Mutations in a minibinder against the minor capsid protein of Insolitispirillum peregrinum

The starting design is a helical minibinder of 75 residues, modelled with its first and third helices lying against the minor capsid protein of Insolitispirillum peregrinum. The target sequence may represent only one domain of that protein. All structures and changes in binding described here come from computation, not experiment.

Target sequence: MGLMEASLLTMGTVLSAADSIRQGNQQAAQARYQADMATNNANIARQNAADAVTAGKAEEQRQRITNSQKIGSMRAQMGASGVDSGMGSALDGSAALSMMGEADALNVRDEWLRNQNSYLQKANDFGNQASLYENSARNNKANGTWKGSESLLSGARSVANRWVSLI

Starting design: SYDFKKLLAKAVPIAREIEEMPSMLVSDDNEEVNEAKSNLRSVLDAIPNSDDPEDALEELIEALADFLEAVMKAQ

Modelled complex:
Amino acid sequence: MGLMEASLLTMGTVLSAADSIRQGNQQAAQARYQADMATNNANIARQNAADAVTAGKAEEQRQRITNSQKIGSMRAQMGASGVDSGMGSALDGSAALSMMGEADALNVRDEWLRNQNSYLQKANDFGNQASLYENSARNNKANGTWKGSESLLSGARSVANRWVSLI
Amino acid sequence: SYDFKKLLAKAVPIAREIEEMPSMLVSDDNEEVNEAKSNLRSVLDAIPNSDDPEDALEELIEALADFLEAVMKAQ
């Protein structure tokens, strides 16, 4: 009778310890799943940044083609009117149009640079979130193992006392 | 913070004592108990060569739980 009581007490304590470990591992697995989701979102944001650059560069190039067409049209119009494109006021007008076209192209460039930076900031935020979830996973596992091990040691003291009392 | 190496060092002798419980508590003919006892002994024997005291402690606790569950079913 005393041996059965000592065995049941020990068994109850060790099974509780195993349950603490299982719960810690389950919570860690949930946190690792959230870390994986955050990592995937970071990768999507990086792809969106790359897409913003590709699309933005194509738009910038289209703007530079438009700029060249405007300058060519202005020169053709001056030629039809008999104005020498090398004359002072005509040269000033051509320089002003060229400067405005460059400003337009740089505005297009600024826009896709801002879009890229916005997506890269999101990628960094998701990466930080993934790191926090991985830390949470390690902490959950460690906590379950620690609590389970302390439960084992406490029950083993009771088992030792019961065994001594039977001898 | 958690000192798993120190806690593992305390747990090993306790697990050895439990594994060596008198044969009057456990039938030598029960295959499930014998398998769980052999696994517990294997886990204990591997601990001196382990590089990760947290994992070693987790394996030890699980092996103990399996052994005691088998003993309870054999009662």

At one end of the interface, binder Y2 and F4 sit against target A142 and W146. Binder helix 1 continues past target S149, L153 and A156 to reach T10 and W163. Helix 3 runs from target A142 and T145, past I21, to V14 and M11. The contacts are largely nonpolar, with a polar cluster around binder E58. Each mutant is compared with the baseline, the best design up to that point.

E58K+E62D is predicted to destabilize the complex. In the baseline, E58 on binder helix 3 rests against target I21, hydrogen-bonds to N25 and forms a salt bridge with K141, while binder E62 only grazes I21 and N25. The mutant cannot be placed reliably on the target. A lysine facing K141 would turn attraction into repulsion, a plausible cause, although the effects of the two mutations cannot be separated.

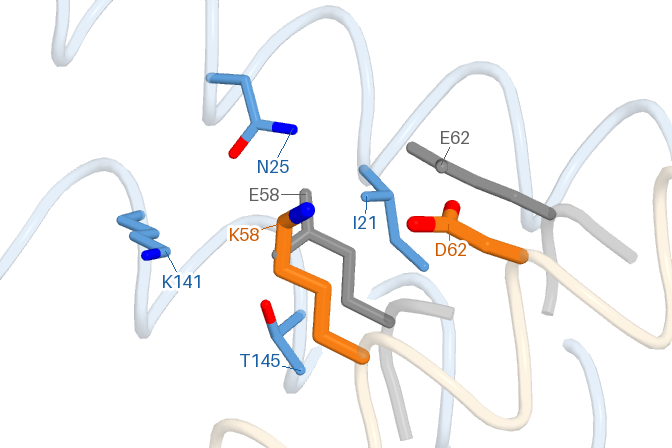
E58K+E62D near target I21, N25, K141 and T145, with old side chains in gray, new ones in orange and target residues in blue. Only one of the repeated predictions is pictured each time, with dashes for its possible hydrogen bonds; the discussion ignores those that don't recur across predictions.

With F4I, predicted affinity is lower. The phenylalanine, early in binder helix 1, covers target A142, T145 and W146, whereas the isoleucine mutant has no dependable binding geometry. A smaller, branched side chain probably cannot reproduce the fit of the flat ring.

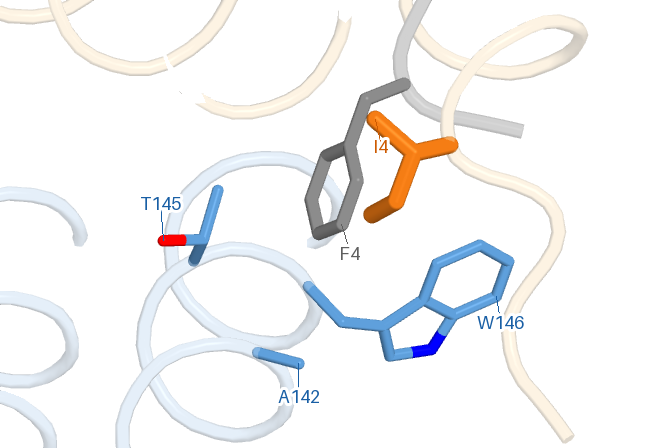
F4I beside target A142, T145 and W146.

A65L leaves predicted affinity about the same. The alanine on binder helix 3 lies at the fringe of target V14, L15 and A18; the leucine engages V14 and L152, and the binder shifts. Binder A11, I18 and I61 gain contacts with target L153, A156 and S149, respectively, while binder K10, I14 and I18 lose theirs with L153, A156 and T10. The extra bulk appears to trade one set of contacts for another, and A65 is kept.

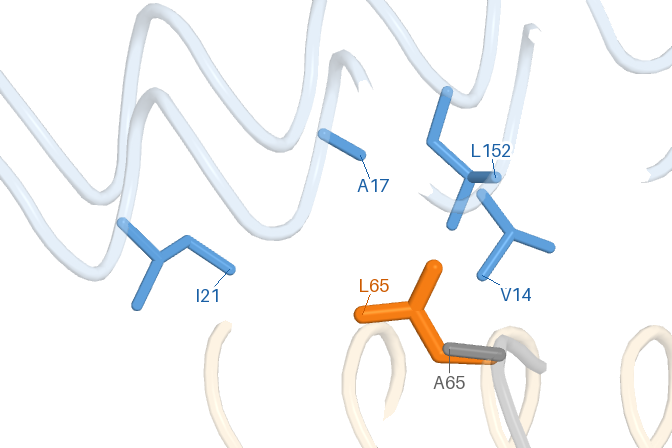
A65L with target V14, A17, I21 and L152, the old binder superimposed on the new pose.

The Y2K mutant scores below the baseline in the model. From the binder's N-terminal loop, the tyrosine touches target A142, N143 and W146 and hydrogen-bonds to N143. Lysine replaces the ring with a flexible, positively charged chain, and the resulting pose is too uncertain to show what becomes of these interactions.

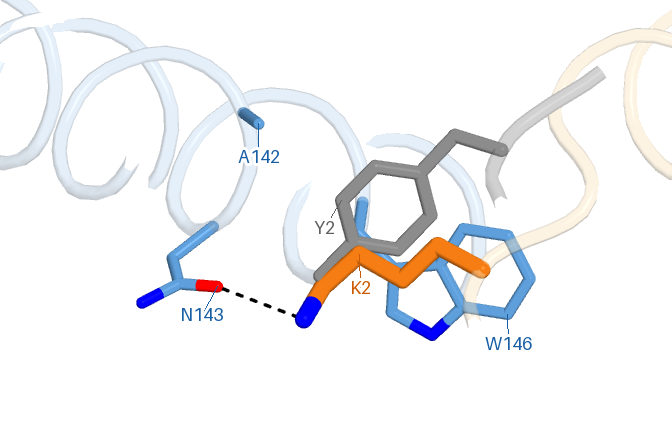
Y2K beside target A142, N143 and W146.

For Y2P, the modelled interface deteriorates. Proline restricts the loop backbone and has neither the reach of tyrosine nor a side-chain group that could hydrogen-bond to target N143. Either difference could matter, but no reliable pose emerges to distinguish them.

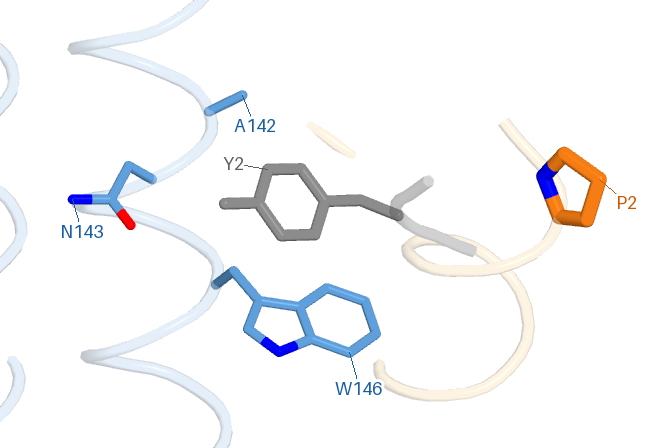
Y2P with target A142, N143 and W146, the mutant superimposed on the earlier design's pose.

A11E+E54R lowers predicted affinity. A11 on binder helix 1 is only just in reach of target L152 and L153, while E54 on helix 3 contacts A142 and T145 and hydrogen-bonds to the A142 backbone. The mutant's placement is uncertain. It brings a negative charge near the target leucines and a positive one near target R138 and K141, and either could be unfavorable.

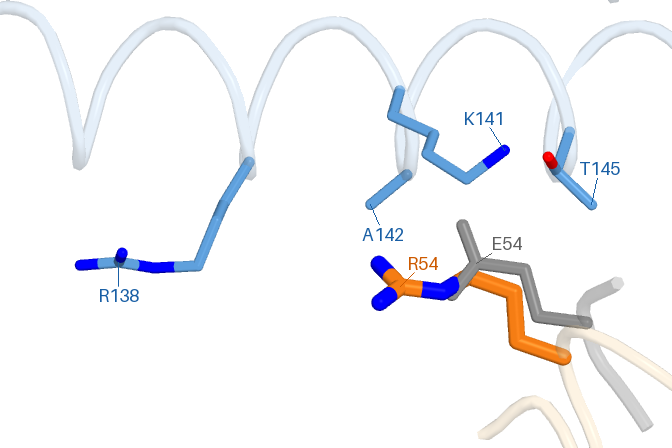
E54R among target R138, K141, A142 and T145.

E58W is predicted to destabilize the complex, and yields no trustworthy pose. Tryptophan offers nonpolar surface to target I21, but it is bulky and cannot form the salt bridge with K141. Both this mutant and the earlier one containing E58K remove the carboxylate, which suggests that its pairing with K141 and N25 helps to locate binder helix 3.

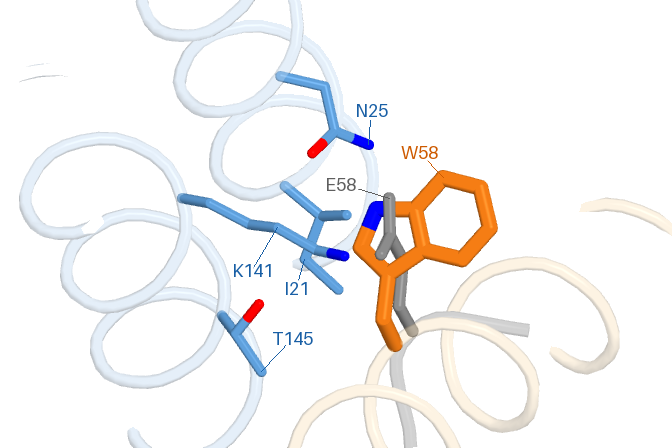
E58W with target I21, N25, K141 and T145.

With E62M, the modelled interface improves. Where the glutamate on binder helix 3 merely brushes target I21 and N25, methionine lies against A18, I21 and R22, and neighboring binder I61 gains a contact with target S149. A long, flexible, nonpolar side chain seems well suited to covering A18, I21 and the hydrocarbon portion of R22. E62M is carried into the baseline.

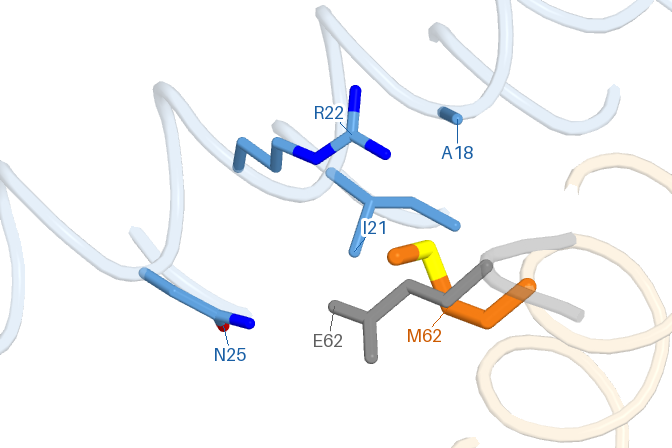
E62M among target A18, I21, R22 and N25.

Y2H scores below this new baseline in the prediction. Histidine keeps the contact with target W146 but loses A142 and N143, including the hydrogen bond, and binder L57 loses touch with target T145. The smaller ring appears to replace only part of what tyrosine provides, and the mutation is not retained here.

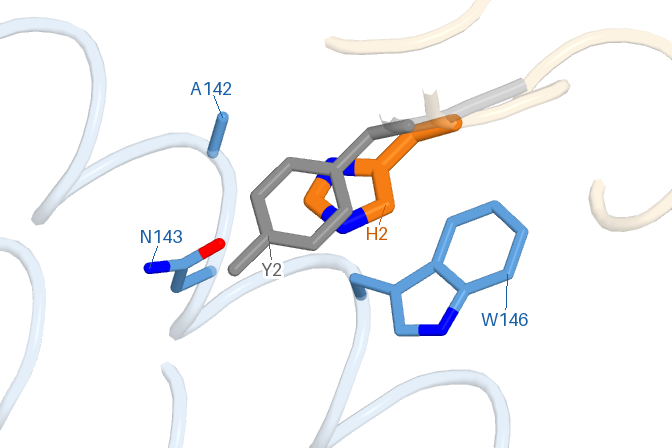
Y2H beside target A142, N143 and W146.

E54Q is predicted to stabilize the complex. The glutamate in the current baseline no longer shows the backbone hydrogen bond of the starting design, and both it and the glutamine simply rest against target A142 and T145. The contacts therefore do not explain the gain. One possibility is that a neutral amide is easier to shield from water than a carboxylate of similar size. The baseline now contains E54Q+E62M.

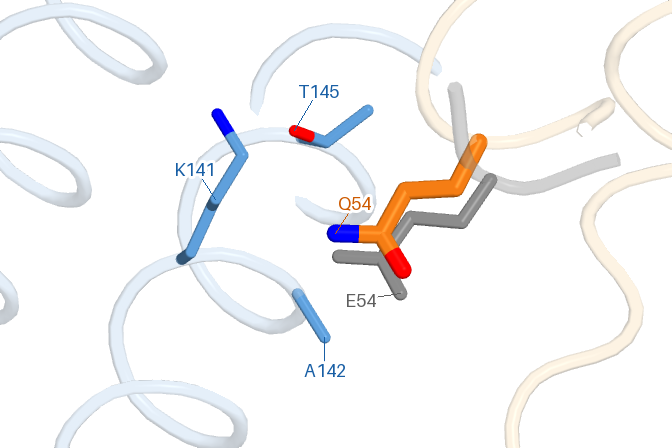
E54Q near target K141, A142 and T145.

For Y2D, predicted affinity is essentially unchanged. The aspartate makes no persistent contact with the target, giving up the tyrosine's interactions with A142, N143 and W146, but adjacent binder D3 moves against W146. This may compensate, and it indicates that the tyrosine's contacts are not indispensable. The deficits with lysine, proline and histidine thus cannot be attributed simply to losing them. Y2 stays in the baseline.

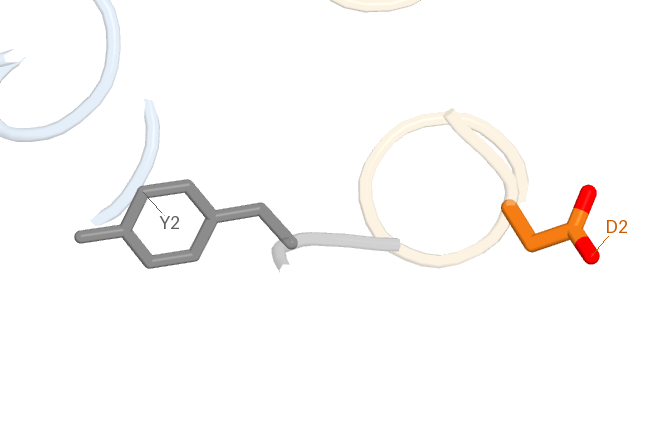
Y2D, with the old binder superimposed on the new pose and no target residue near enough to be drawn.

With F4Y, the modelled interface deteriorates sharply, and the binder can no longer be positioned with confidence. Tyrosine keeps the ring that lies against target A142, T145 and W146 and adds only a hydroxyl. The site may have no room for that group, or no polar partner to satisfy it.

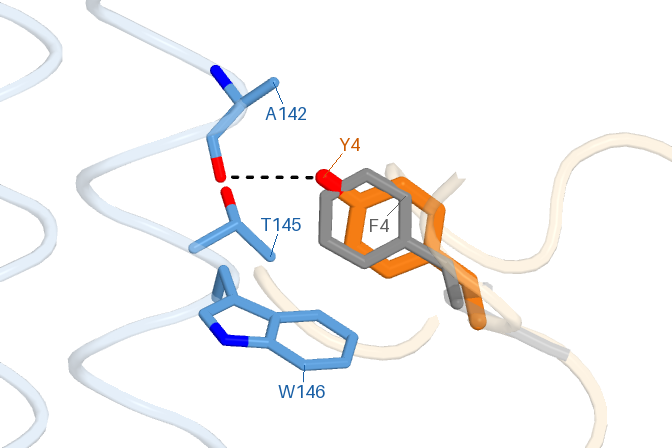
F4Y beside target A142, T145 and W146.

Predicted affinity is much lower for L57K. The leucine on binder helix 3 contacts target T145 and S149, and the lysine mutant has no well-defined pose. Placing a charge against these small, uncharged residues probably costs hydration without supplying a salt bridge in return.

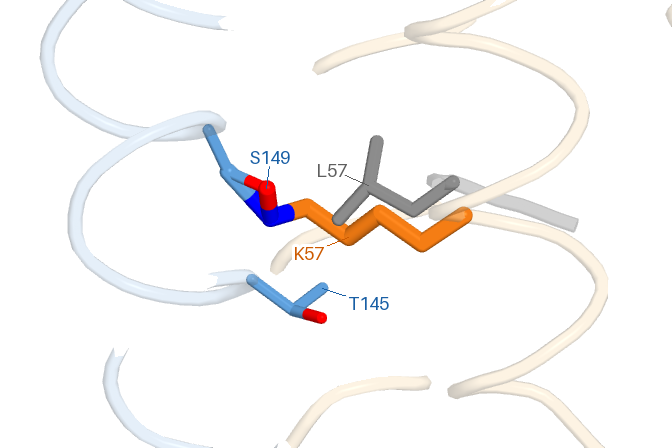
L57K facing target T145 and S149.

F4L scores far below the baseline in the model, with no credible placement on the target. Leucine is hydrophobic but lacks the broad face that phenylalanine presents to target A142, T145 and W146. Taken with the isoleucine and tyrosine mutants, this suggests a site that selects for the particular shape of phenylalanine, with neither hydrophobicity nor aromaticity sufficient alone.

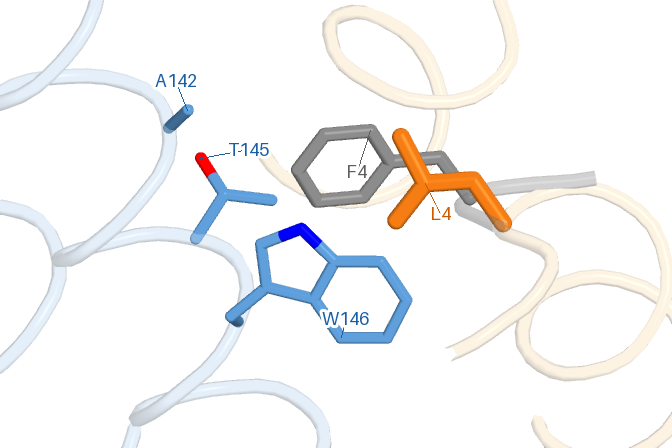
F4L beside target A142, T145 and W146.

I18L is predicted to destabilize the complex. Both side chains reach target T10 from binder helix 1, and the mutant adds contacts between binder L7 and target L153 and between binder L64 and target V14. These changes do not account for the decline, and they show that added contacts need not mean a better predicted interface.

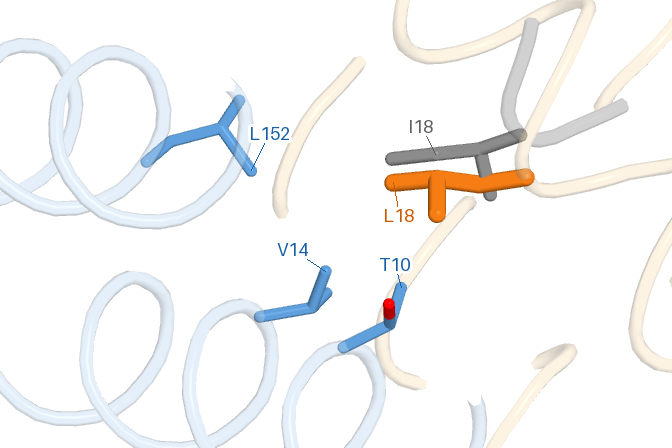
I18L with target T10, V14 and L152.

The I18T mutant has lower predicted affinity. Threonine retains the contact with target T10, and binder L7 again picks up target L153, so the contacts offer no clear explanation. Leucine changes the branching of isoleucine, while threonine keeps it but is smaller and polar. This position may need both the shape and the nonpolar bulk of isoleucine.

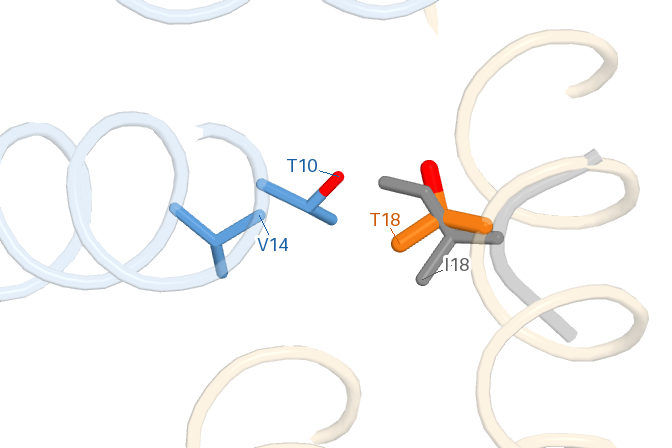
I18T near target T10 and V14.

Y2H+P22F is predicted to stabilize the complex. As before, histidine keeps only target W146 among the tyrosine's partners. Further along, P22 in binder helix 1 has no lasting target contact, whereas phenylalanine reaches target S7 and T10; binder L64 also gains target V14. Since Y2H alone was unfavorable, the added ring at position 22 is a plausible source of the gain. That remains an inference, because P22F is never tested alone and the earlier Y2H mutant lacked E54Q. Both mutations are carried forward.

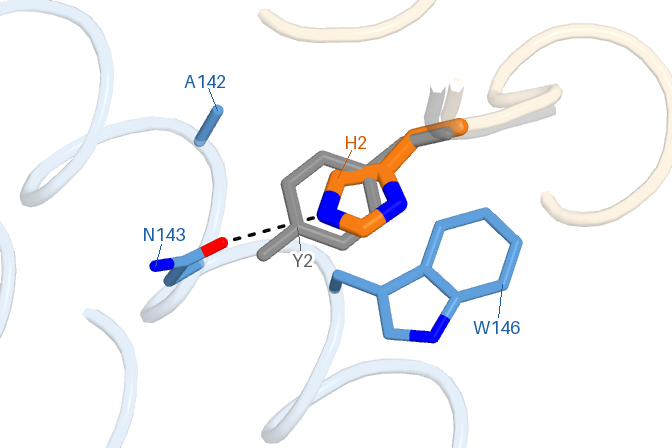
The Y2H mutation of Y2H+P22F, beside target A142, N143 and W146.

The best design overall is Y2H+P22F+E54Q+E62M. It has a confidently modelled interface and is predicted to bind far better than the starting design.

Final design: SHDFKKLLAKAVPIAREIEEMFSMLVSDDNEEVNEAKSNLRSVLDAIPNSDDPQDALEELIMALADFLEAVMKAQ

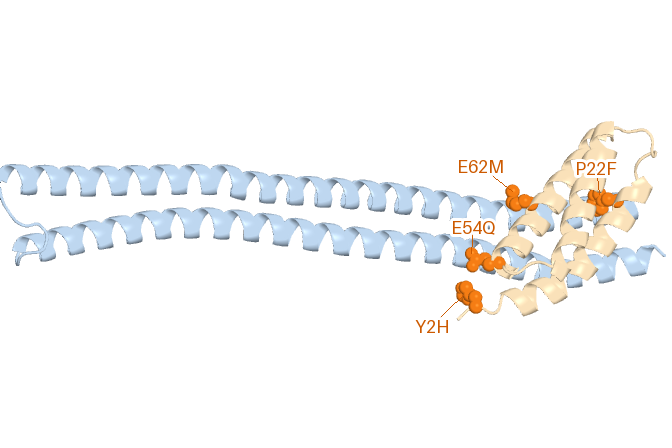
The whole final complex, with the target in pale blue, the binder in pale orange and side chains that differ from the start as orange spheres.

Against this target, the predictions favor a mostly nonpolar binding face with a well-placed acidic residue. The positions that appear to carry the interface are binder F4, whose plain aromatic ring fits target A142, T145 and W146; binder L57, a hydrophobic side chain against T145 and S149; and binder E58, a carboxylate paired with K141 and N25. Isoleucine is preferred at binder position 18, beside target T10. Binder L7, I14, I61, L68 and M72 supply further nonpolar contacts, though none is tested by mutation.

Around this core, the predictions favor methionine at binder position 62 over target A18, I21 and R22, neutral glutamine at position 54 and, less certainly, phenylalanine at position 22 against target S7 and T10. Position 2 accommodates tyrosine or aspartate, with histidine favored only alongside P22F, and leucine at position 65 brings no net benefit. The changes to avoid, on these predictions, are lysine or proline at position 2, even conservative replacements of F4 or I18, a positive charge at position 57, loss of the acid at position 58, and the charged pair A11E+E54R.